Mutating a nanobody against ATG12

The target was the ubiquitin-like protein ATG12 from Triparma laevis.

Target sequence: MSEAASSSTPPAPPPNPPDPKVKIYLMPVGSAPILKRSKFKVSASSPWSQLVMFVRKQLALAPDASLHLYLGSAFSPNMDEQVGGLSECFRVGEELQVQYSIQEAWG

Starting nanobody, numbered sequentially along the chain: EVQLLESGGGLVQPGGSLRLSCAASGRTDDIYSMAWFRQAPGKERELVSEIDVIDPPTYADSVKGRFTISRDNSKNTLYLQMNSLKPEDTAVYYCNAEVSLRRSTRDYWGQGTLVTVSS

Here is the predicted structure of the unmutated complex.
């Protein structure tokens, strides 16, 4: 038996990219406003909380306003889950489609 | 369909500066990210810098501290400020946009702008 049955060495692997990125598409649900930047890439190692904070900031939400981000119409990941793992499970084609909805605070 | 048009290339002395611009037009709302690449004669095209929304910009090691990428979303224009230029920075610089297509993505490229660093 021989690992070298082939007459050539394998080609050198391509250089590793610094960090793999996940393509994100943020989609409003219900009365949530459309974001100015709804499509972008983010490091696969980023926690889910980073997307939540991004959306909260872009919408300028009051501290007591509710914001919900979810996948697959109903799944709300834990804040510390990495976006890369979520993408492996939930991506549609090449993008992780993330729904967001808001519930405004009293008045 | 995204169209990219670079400008700002030229001949500069070592230590000089140039600012490259890339005007994006068409379906710019579908752009995930933008980047500058360069290709020196006889070499493969290499990533110089990439800019995203959440992550900080990234730079090739050879240009860190000298080059600054930025994007003006109101003008849909990508910039590359190149300071302390060296002869090894001589290359054709290309603007790149990664764009959403239904269930996949596609890279769009400008025609390039030549930067020559020579005394």
């Amino acid at each position: 038996m021989s690992e070298a049955a082939s007459s050539s060495t394998p080609p050198a692997p391509p250089p590793n990219p610094p960090d793999p990125k996940v393509k994100i598409y943020l989609m409003p649900v219900g009365s949530a406003p459309i974001l100015k930047r709804s499509k972008f890439k983010v490091s696969a190692s980023s926690p889910w909380s980073q997307l939540v904070m991004f959306v909260r900031k872009q919408l300028a939400l009051a501290p007591d306003a509710s914001l919900h981000l979810y996948l697959g119409s109903a799944f709300s990941p834990n804040m510390d889950e990495q976006v890369g793992g979520l993408s492996e499970c939930f991506r549609v084609g090449e993008e992780l489609q993330v729904q967001y909805s808001i519930q405004e605070a009293w008045g | 369909e995204v169209q990219l048009l670079e400008s700002g290339g030229g001949l500069v002395q070592p230590g000089g500066s140039l600012r490259l611009s890339c005007a994006a037009s068409g379906r710019t709302d579908d752009i995930y990210s933008m980047a500058w690449f360069r290709q020196a004669p006889g070499k493969e095209r290499e990533l110089v810098s990439e800019i995203d929304v959440i992550d900080p910009p990234t730079y090739a090691d050879s240009v860190k501290g000298r080059f600054t990428i930025s994007r003006d979303n109101s003008k849909n224009t990508l910039y590359l400020q190149m300071n302390s230029l060296k002869p090894e920075d001589t290359a054709v610089y290309y603007c790149n946009a990664e764009v959403s297509l239904r269930r996949s993505t596609r890279d769009y490229w400008g025609q390039g702008t030549l930067v020559t660093v020579s005394s």

No binding experiment stands behind the structures or outcomes described here; all are computed predictions.

Round 1 made R103Y in the nanobody's CDR3, and the variant ranked about level with the starting design. R103 had formed a backbone-to-backbone hydrogen bond with target E94. Tyrosine kept that bond and also rested against target V92, while binder D55 gained packing with target S43 and binder V53 lost touch with target R37. A bond made through the main chain needs no particular side chain, which may explain the tolerance. The mutation was not kept.

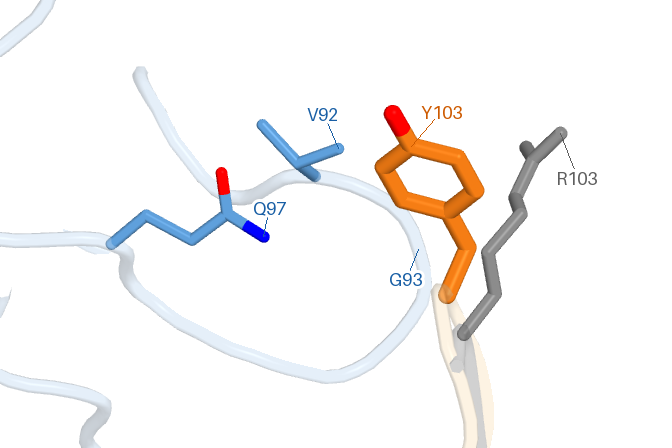
R103Y near target V92, G93 and Q97, with the old side chain in gray, the new one in orange and target residues in blue. Here and below, any dashes link polar atoms that lie close in one sampled model; only those that persist from model to model count as bonds in the text.

Round 2 paired I31Q in CDR1 with S100D in CDR3, and predicted affinity was far lower than for the starting design. Binder I31 had only grazed target R37 and K39, whereas binder S100 had lain against K39 and hydrogen-bonded to it. An aspartate beside a lysine looks attractive on paper, yet the variant could not be placed reliably on the target. This round alone could not show which mutation was responsible, and both were dropped.

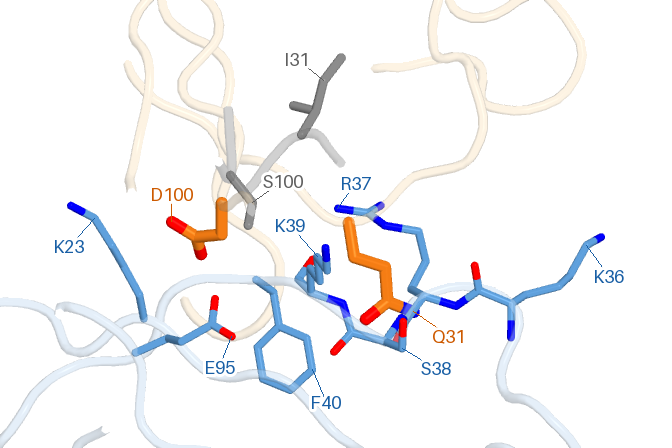
I31Q and S100D laid onto the earlier design's pose, with target R37, K39 and E95 among the residues shown.

In round 3, Y32K in CDR1 and T105S in CDR3 together scored far below the starting design. Binder Y32 had packed against target K23, K39 and F40 and hydrogen-bonded to target E95, while binder T105 had hydrogen-bonded to target K23 and E94. No dependable binding mode emerged for the variant. Putting a lysine among the target's lysines was a plausible cause, although the pairing left that unproven.

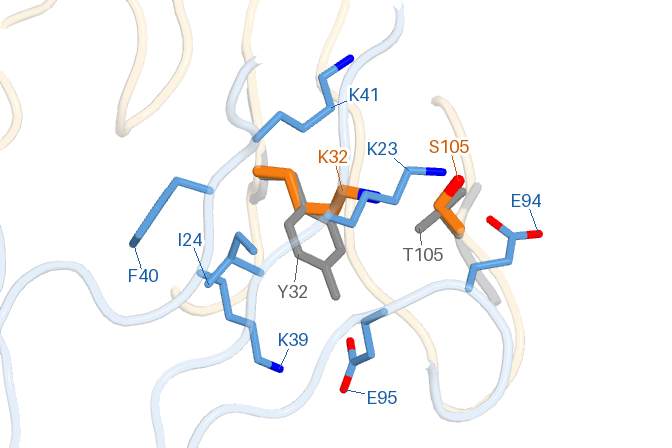
Y32K and T105S laid onto the earlier design's pose, beside target K23, K39, F40, E94 and E95.

Round 4 tried V53T in CDR2, which ranked worse than the starting design. The valine had sat against target R37, F40 and F54. Threonine still reached the phenylalanines but not R37, the pose shifted, and binder R103 lost its backbone bond to target E94. Threonine has nearly the shape of valine but trades a methyl for a hydroxyl, so the result suggested that this aromatic patch preferred a nonpolar partner.

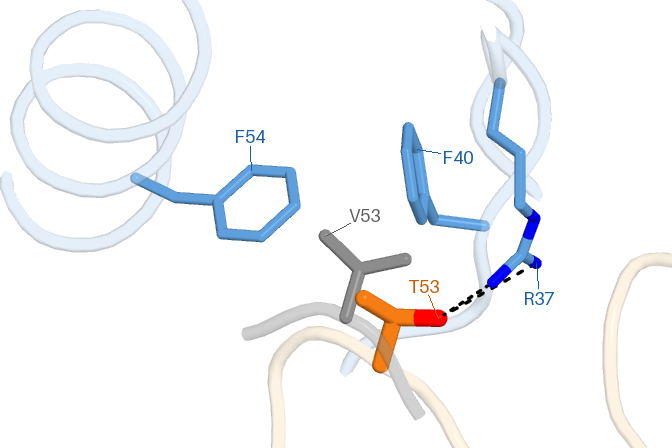
V53T with target R37, F40 and F54.

Round 5 made Y32R alone, and it was predicted to impair binding severely. The variant had no convincing placement on the target. Arginine could in principle have paired with target E95, but it removed the ring that had lain against target K23, K39 and F40 and brought positive charge toward those lysines. Either cost would also fit the result with lysine at this position.

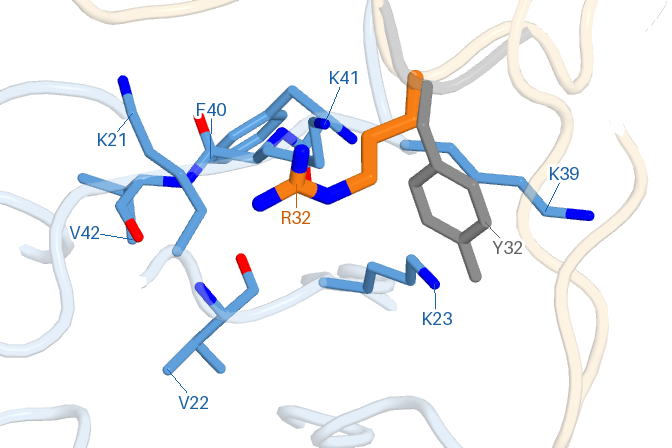
Y32R laid onto the earlier design's pose, near target K23, K39, F40 and K41.

Round 6 combined D52E and I54P in CDR2, and the pair scored below the starting design. Binder D52 had simply packed against target K41, and the longer glutamate formed salt bridges with target K21 and K41. Binder I54, however, had spanned target F40, V42, Q50 and F54, of which proline retained only V42 and F54. Binder V53 and D55 also lost some packing. The thinner hydrophobic contact may have outweighed the new salt bridges, though neither mutation was tested alone.

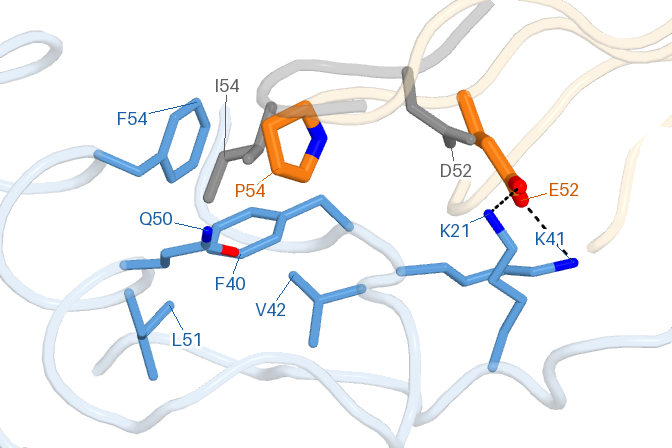
D52E and I54P with target K21, F40, K41, V42, Q50 and F54.

With I31R in CDR1, round 7 gave a far lower predicted affinity than the starting design. The isoleucine had made only glancing contact with target R37 and K39, and the variant yielded no trustworthy complex. Lost packing seemed too small an explanation, and repulsion from those basic residues was more likely. A position can contribute little contact and still restrict what is placed there.

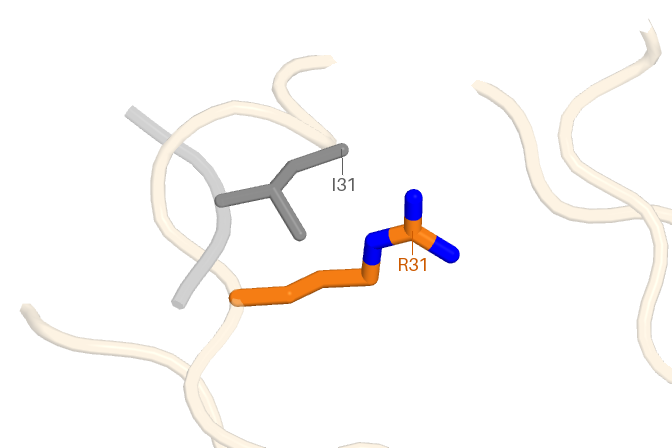
I31R, with no target residue close enough to be drawn.

Round 8 introduced R102G in CDR3, which was predicted to improve binding. The arginine had held no lasting contact with the target, and glycine merely brushed target E95. Binder T105 gained packing against target E94, while binder V53 lost its contact with target R37. These small changes did not clearly explain the gain. Removing an unpaired positive charge near a lysine-rich surface may have helped, as may the extra backbone freedom of glycine. The R102G variant became the best design so far.

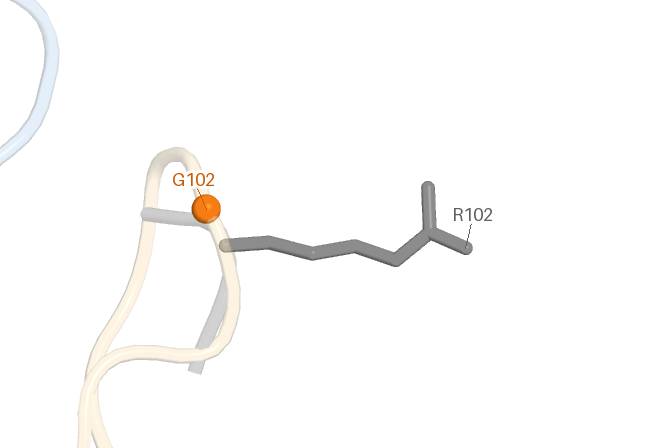
R102G, with no target residue near enough to appear.

Round 9 made I54L in CDR2 along with the reversion G102R, and ranked worse than the best design so far. Leucine touched the same target residues as isoleucine: F40, V42, Q50 and F54. The restored arginine again found no stable partner, and binder T105 lost its packing against target E94. Undoing the previous gain could account for the drop, so the round said little about leucine itself.

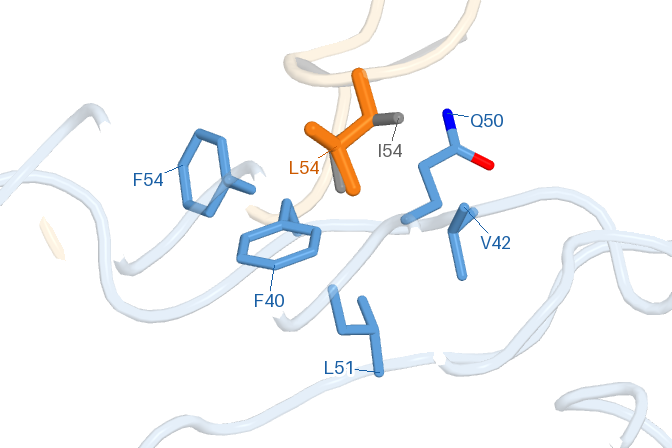
I54L with target F40, V42, Q50, L51 and F54.

Round 10 coupled I54L with D30K in CDR1, a combination predicted to be highly damaging. Binder D30 had formed a salt bridge with target K39, which the new lysine hardly reached. Leucine this time lost target Q50, binder T105 lost packing against target E94, and binder E98 came close to that same acidic residue. Turning an attraction to K39 into a repulsion was a likely contributor, but a share for leucine could not be excluded.

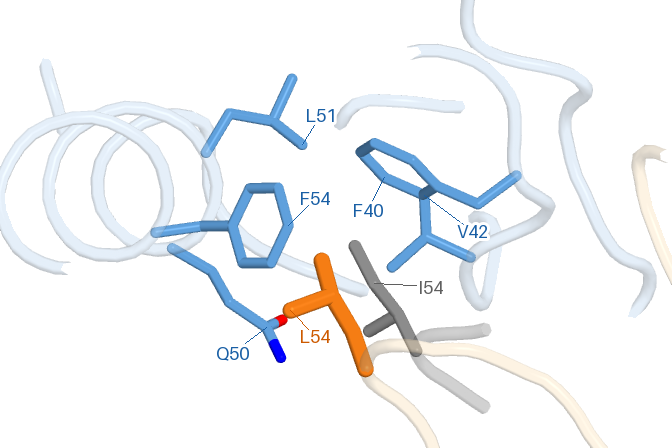
I54L beside target F40, V42, Q50 and F54.

In round 11, V53L in CDR2 and T105H in CDR3 scored far below the best design so far, still the R102G variant. Leucine kept the contacts with target F40 and F54 and added target R37. Histidine held the hydrogen bond to target K23 but lost the one to target E94. The disturbance extended along CDR3: binder R103 lost its backbone bond to E94, and binder S100 left target K39 for target E95. That pattern suggested that a bulky ring at position 105 had displaced the loop, although the larger leucine might also have contributed.

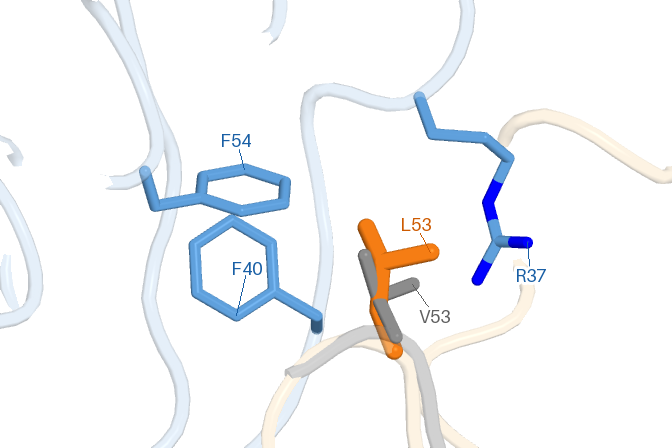
V53L with target R37, F40 and F54.

Round 12 brought together D30N in CDR1 and V53P in CDR2, and predicted affinity was higher. Asparagine replaced the salt bridge to target K39 with a hydrogen bond, and proline lay against target R37 as well as F40 and F54. Around target K41, binder D52 gained packing, while binder Y32 lost packing and binder S33 lost a hydrogen bond. Proline is compact and nonpolar and may have steadied the loop, but the credit could not be divided. Both mutations joined R102G in the best design so far.

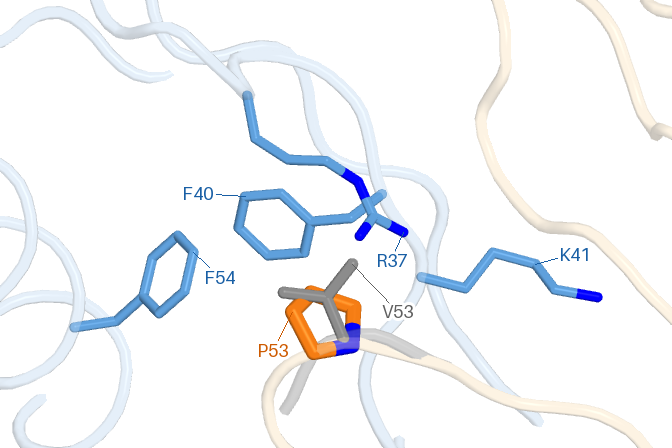
V53P with target R37, F40, K41 and F54.

Round 13 tested T105S by itself, and the variant ranked better than the round 12 design. Serine preserved threonine's hydrogen bonds to target K23 and E94 and its packing against K23, and added a backbone hydrogen bond with E94. Binder S33 regained its bond to target K41, and binder E98 packed against K41, though it also drew near the like-charged target E94. Shedding a methyl while keeping the hydroxyl perhaps let CDR3 settle more closely. This also pointed to Y32K as the likelier problem in round 3, albeit on a different background. T105S was carried forward.

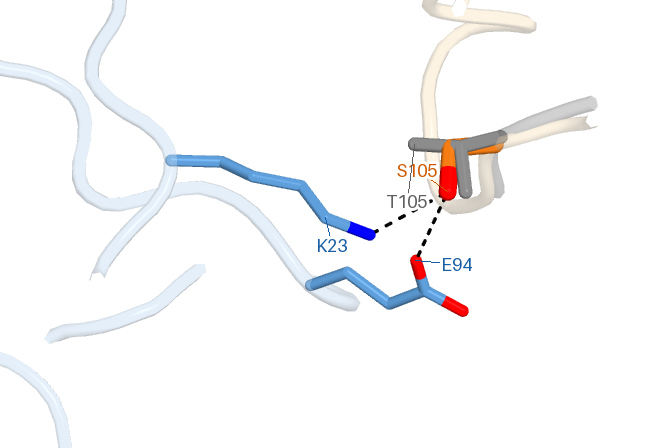
T105S with target K23 and E94.

Round 14 applied D55G in CDR2 and S100I in CDR3, which together were predicted to impair binding greatly. Binder D55 had formed a salt bridge with target K21, packed against target V42 and S43, and hydrogen-bonded to the S43 backbone. Binder S100 had hydrogen-bonded to target K39. Neither glycine nor isoleucine offers a polar side chain for such work, so either mutation could have been costly. With no reliable model of the complex, their effects could not be separated.

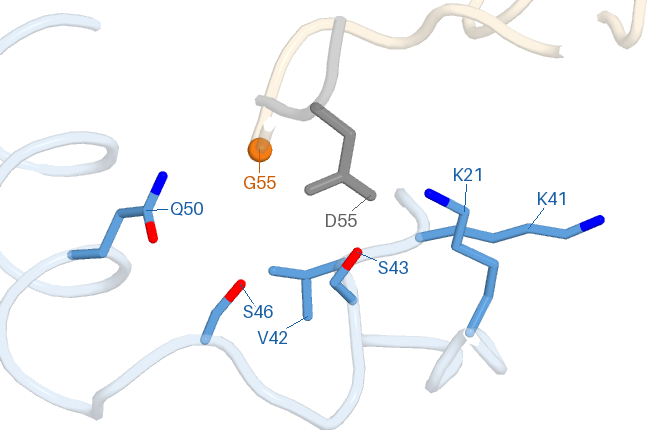
D55G with target K21, V42 and S43 among the surrounding residues.

Round 15 made S100D alone, and it ranked far worse than the best design so far. The serine had fitted against target K39 with a hydrogen bond, whereas the aspartate variant found no credible binding position. Target E95 lay nearby, so repulsion, or the cost of stripping water from a carboxylate, may have exceeded any attraction to the lysine. S100D could therefore have been enough to explain round 2, leaving the effect of I31Q unknown.

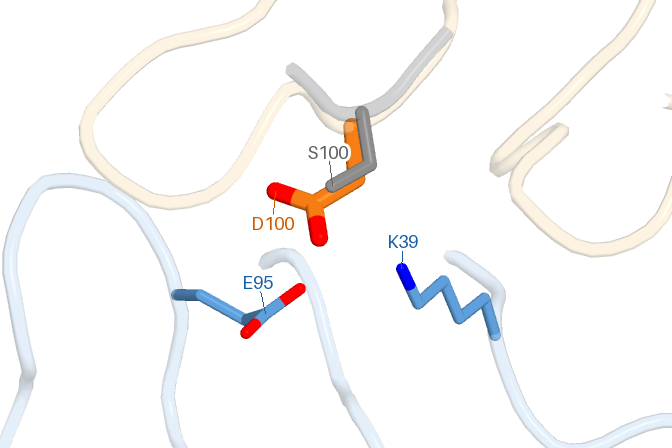
S100D laid onto the earlier design's pose, with target K39 and E95.

Round 16 combined N30T in CDR1 with I54V in CDR2, and predicted affinity was far lower than for the best design so far. Binder N30 had hydrogen-bonded to target K39, and binder I54 had covered target F40, V42, Q50 and F54. Both replacements have a shorter reach and might have fallen short of those partners, but the variant's placement was too uncertain to tell. Neither was kept.

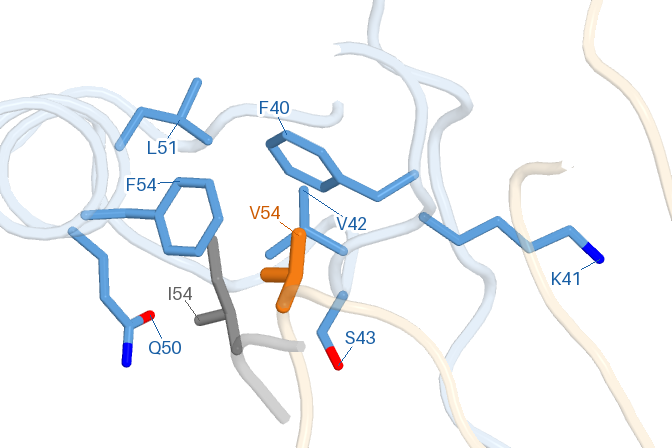
I54V laid onto the earlier design's pose, near target F40, V42, Q50 and F54.

The best design overall came from round 13 and carried D30N, V53P, R102G and T105S. It ranked far better than the starting nanobody, and its interface was predicted with confidence.

Final sequence: EVQLLESGGGLVQPGGSLRLSCAASGRTDNIYSMAWFRQAPGKERELVSEIDPIDPPTYADSVKGRFTISRDNSKNTLYLQMNSLKPEDTAVYYCNAEVSLGRSSRDYWGQGTLVTVSS

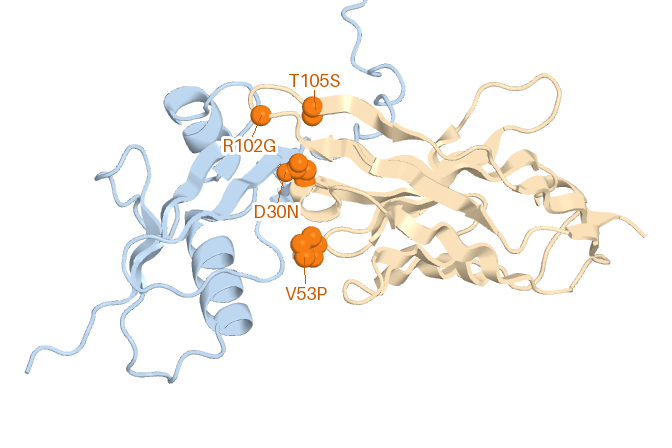
The whole final complex, with the target in pale blue, the binder in pale orange and the side chains that differ from the start as orange spheres.

Taken together, the predictions favored a binder that covered the target's hydrophobic patch at F40, V42 and F54 and supplied partners for the lysines beside it. On the patch, they favored a compact nonpolar residue at binder position 53, proline in the best design, and isoleucine at 54. Threonine at 53 ranked worse, as did every variant that replaced I54, though each of those carried a second mutation. At binder position 32 they favored tyrosine, with its ring against target K23, K39 and F40 and a hydrogen bond to target E95.

Around that core, the best model used acidic binder residues E50, D52, D55 and E98 to pair with target K21, K23 and K41. Neutral hydrogen-bonding side chains served elsewhere: binder N30 and S100 for target K39, binder S33 for target K41, and binder S105 for target K23 and E94. Glycine was preferred to arginine at binder position 102, while position 103 bonded through its backbone and tolerated tyrosine. The predictions argued against positive charge at binder positions 31 and 32 and, less certainly, against lysine at 30 or a bulky residue at 105. They also disfavored aspartate at 100, so even this lysine-rich surface did not reward negative charge everywhere.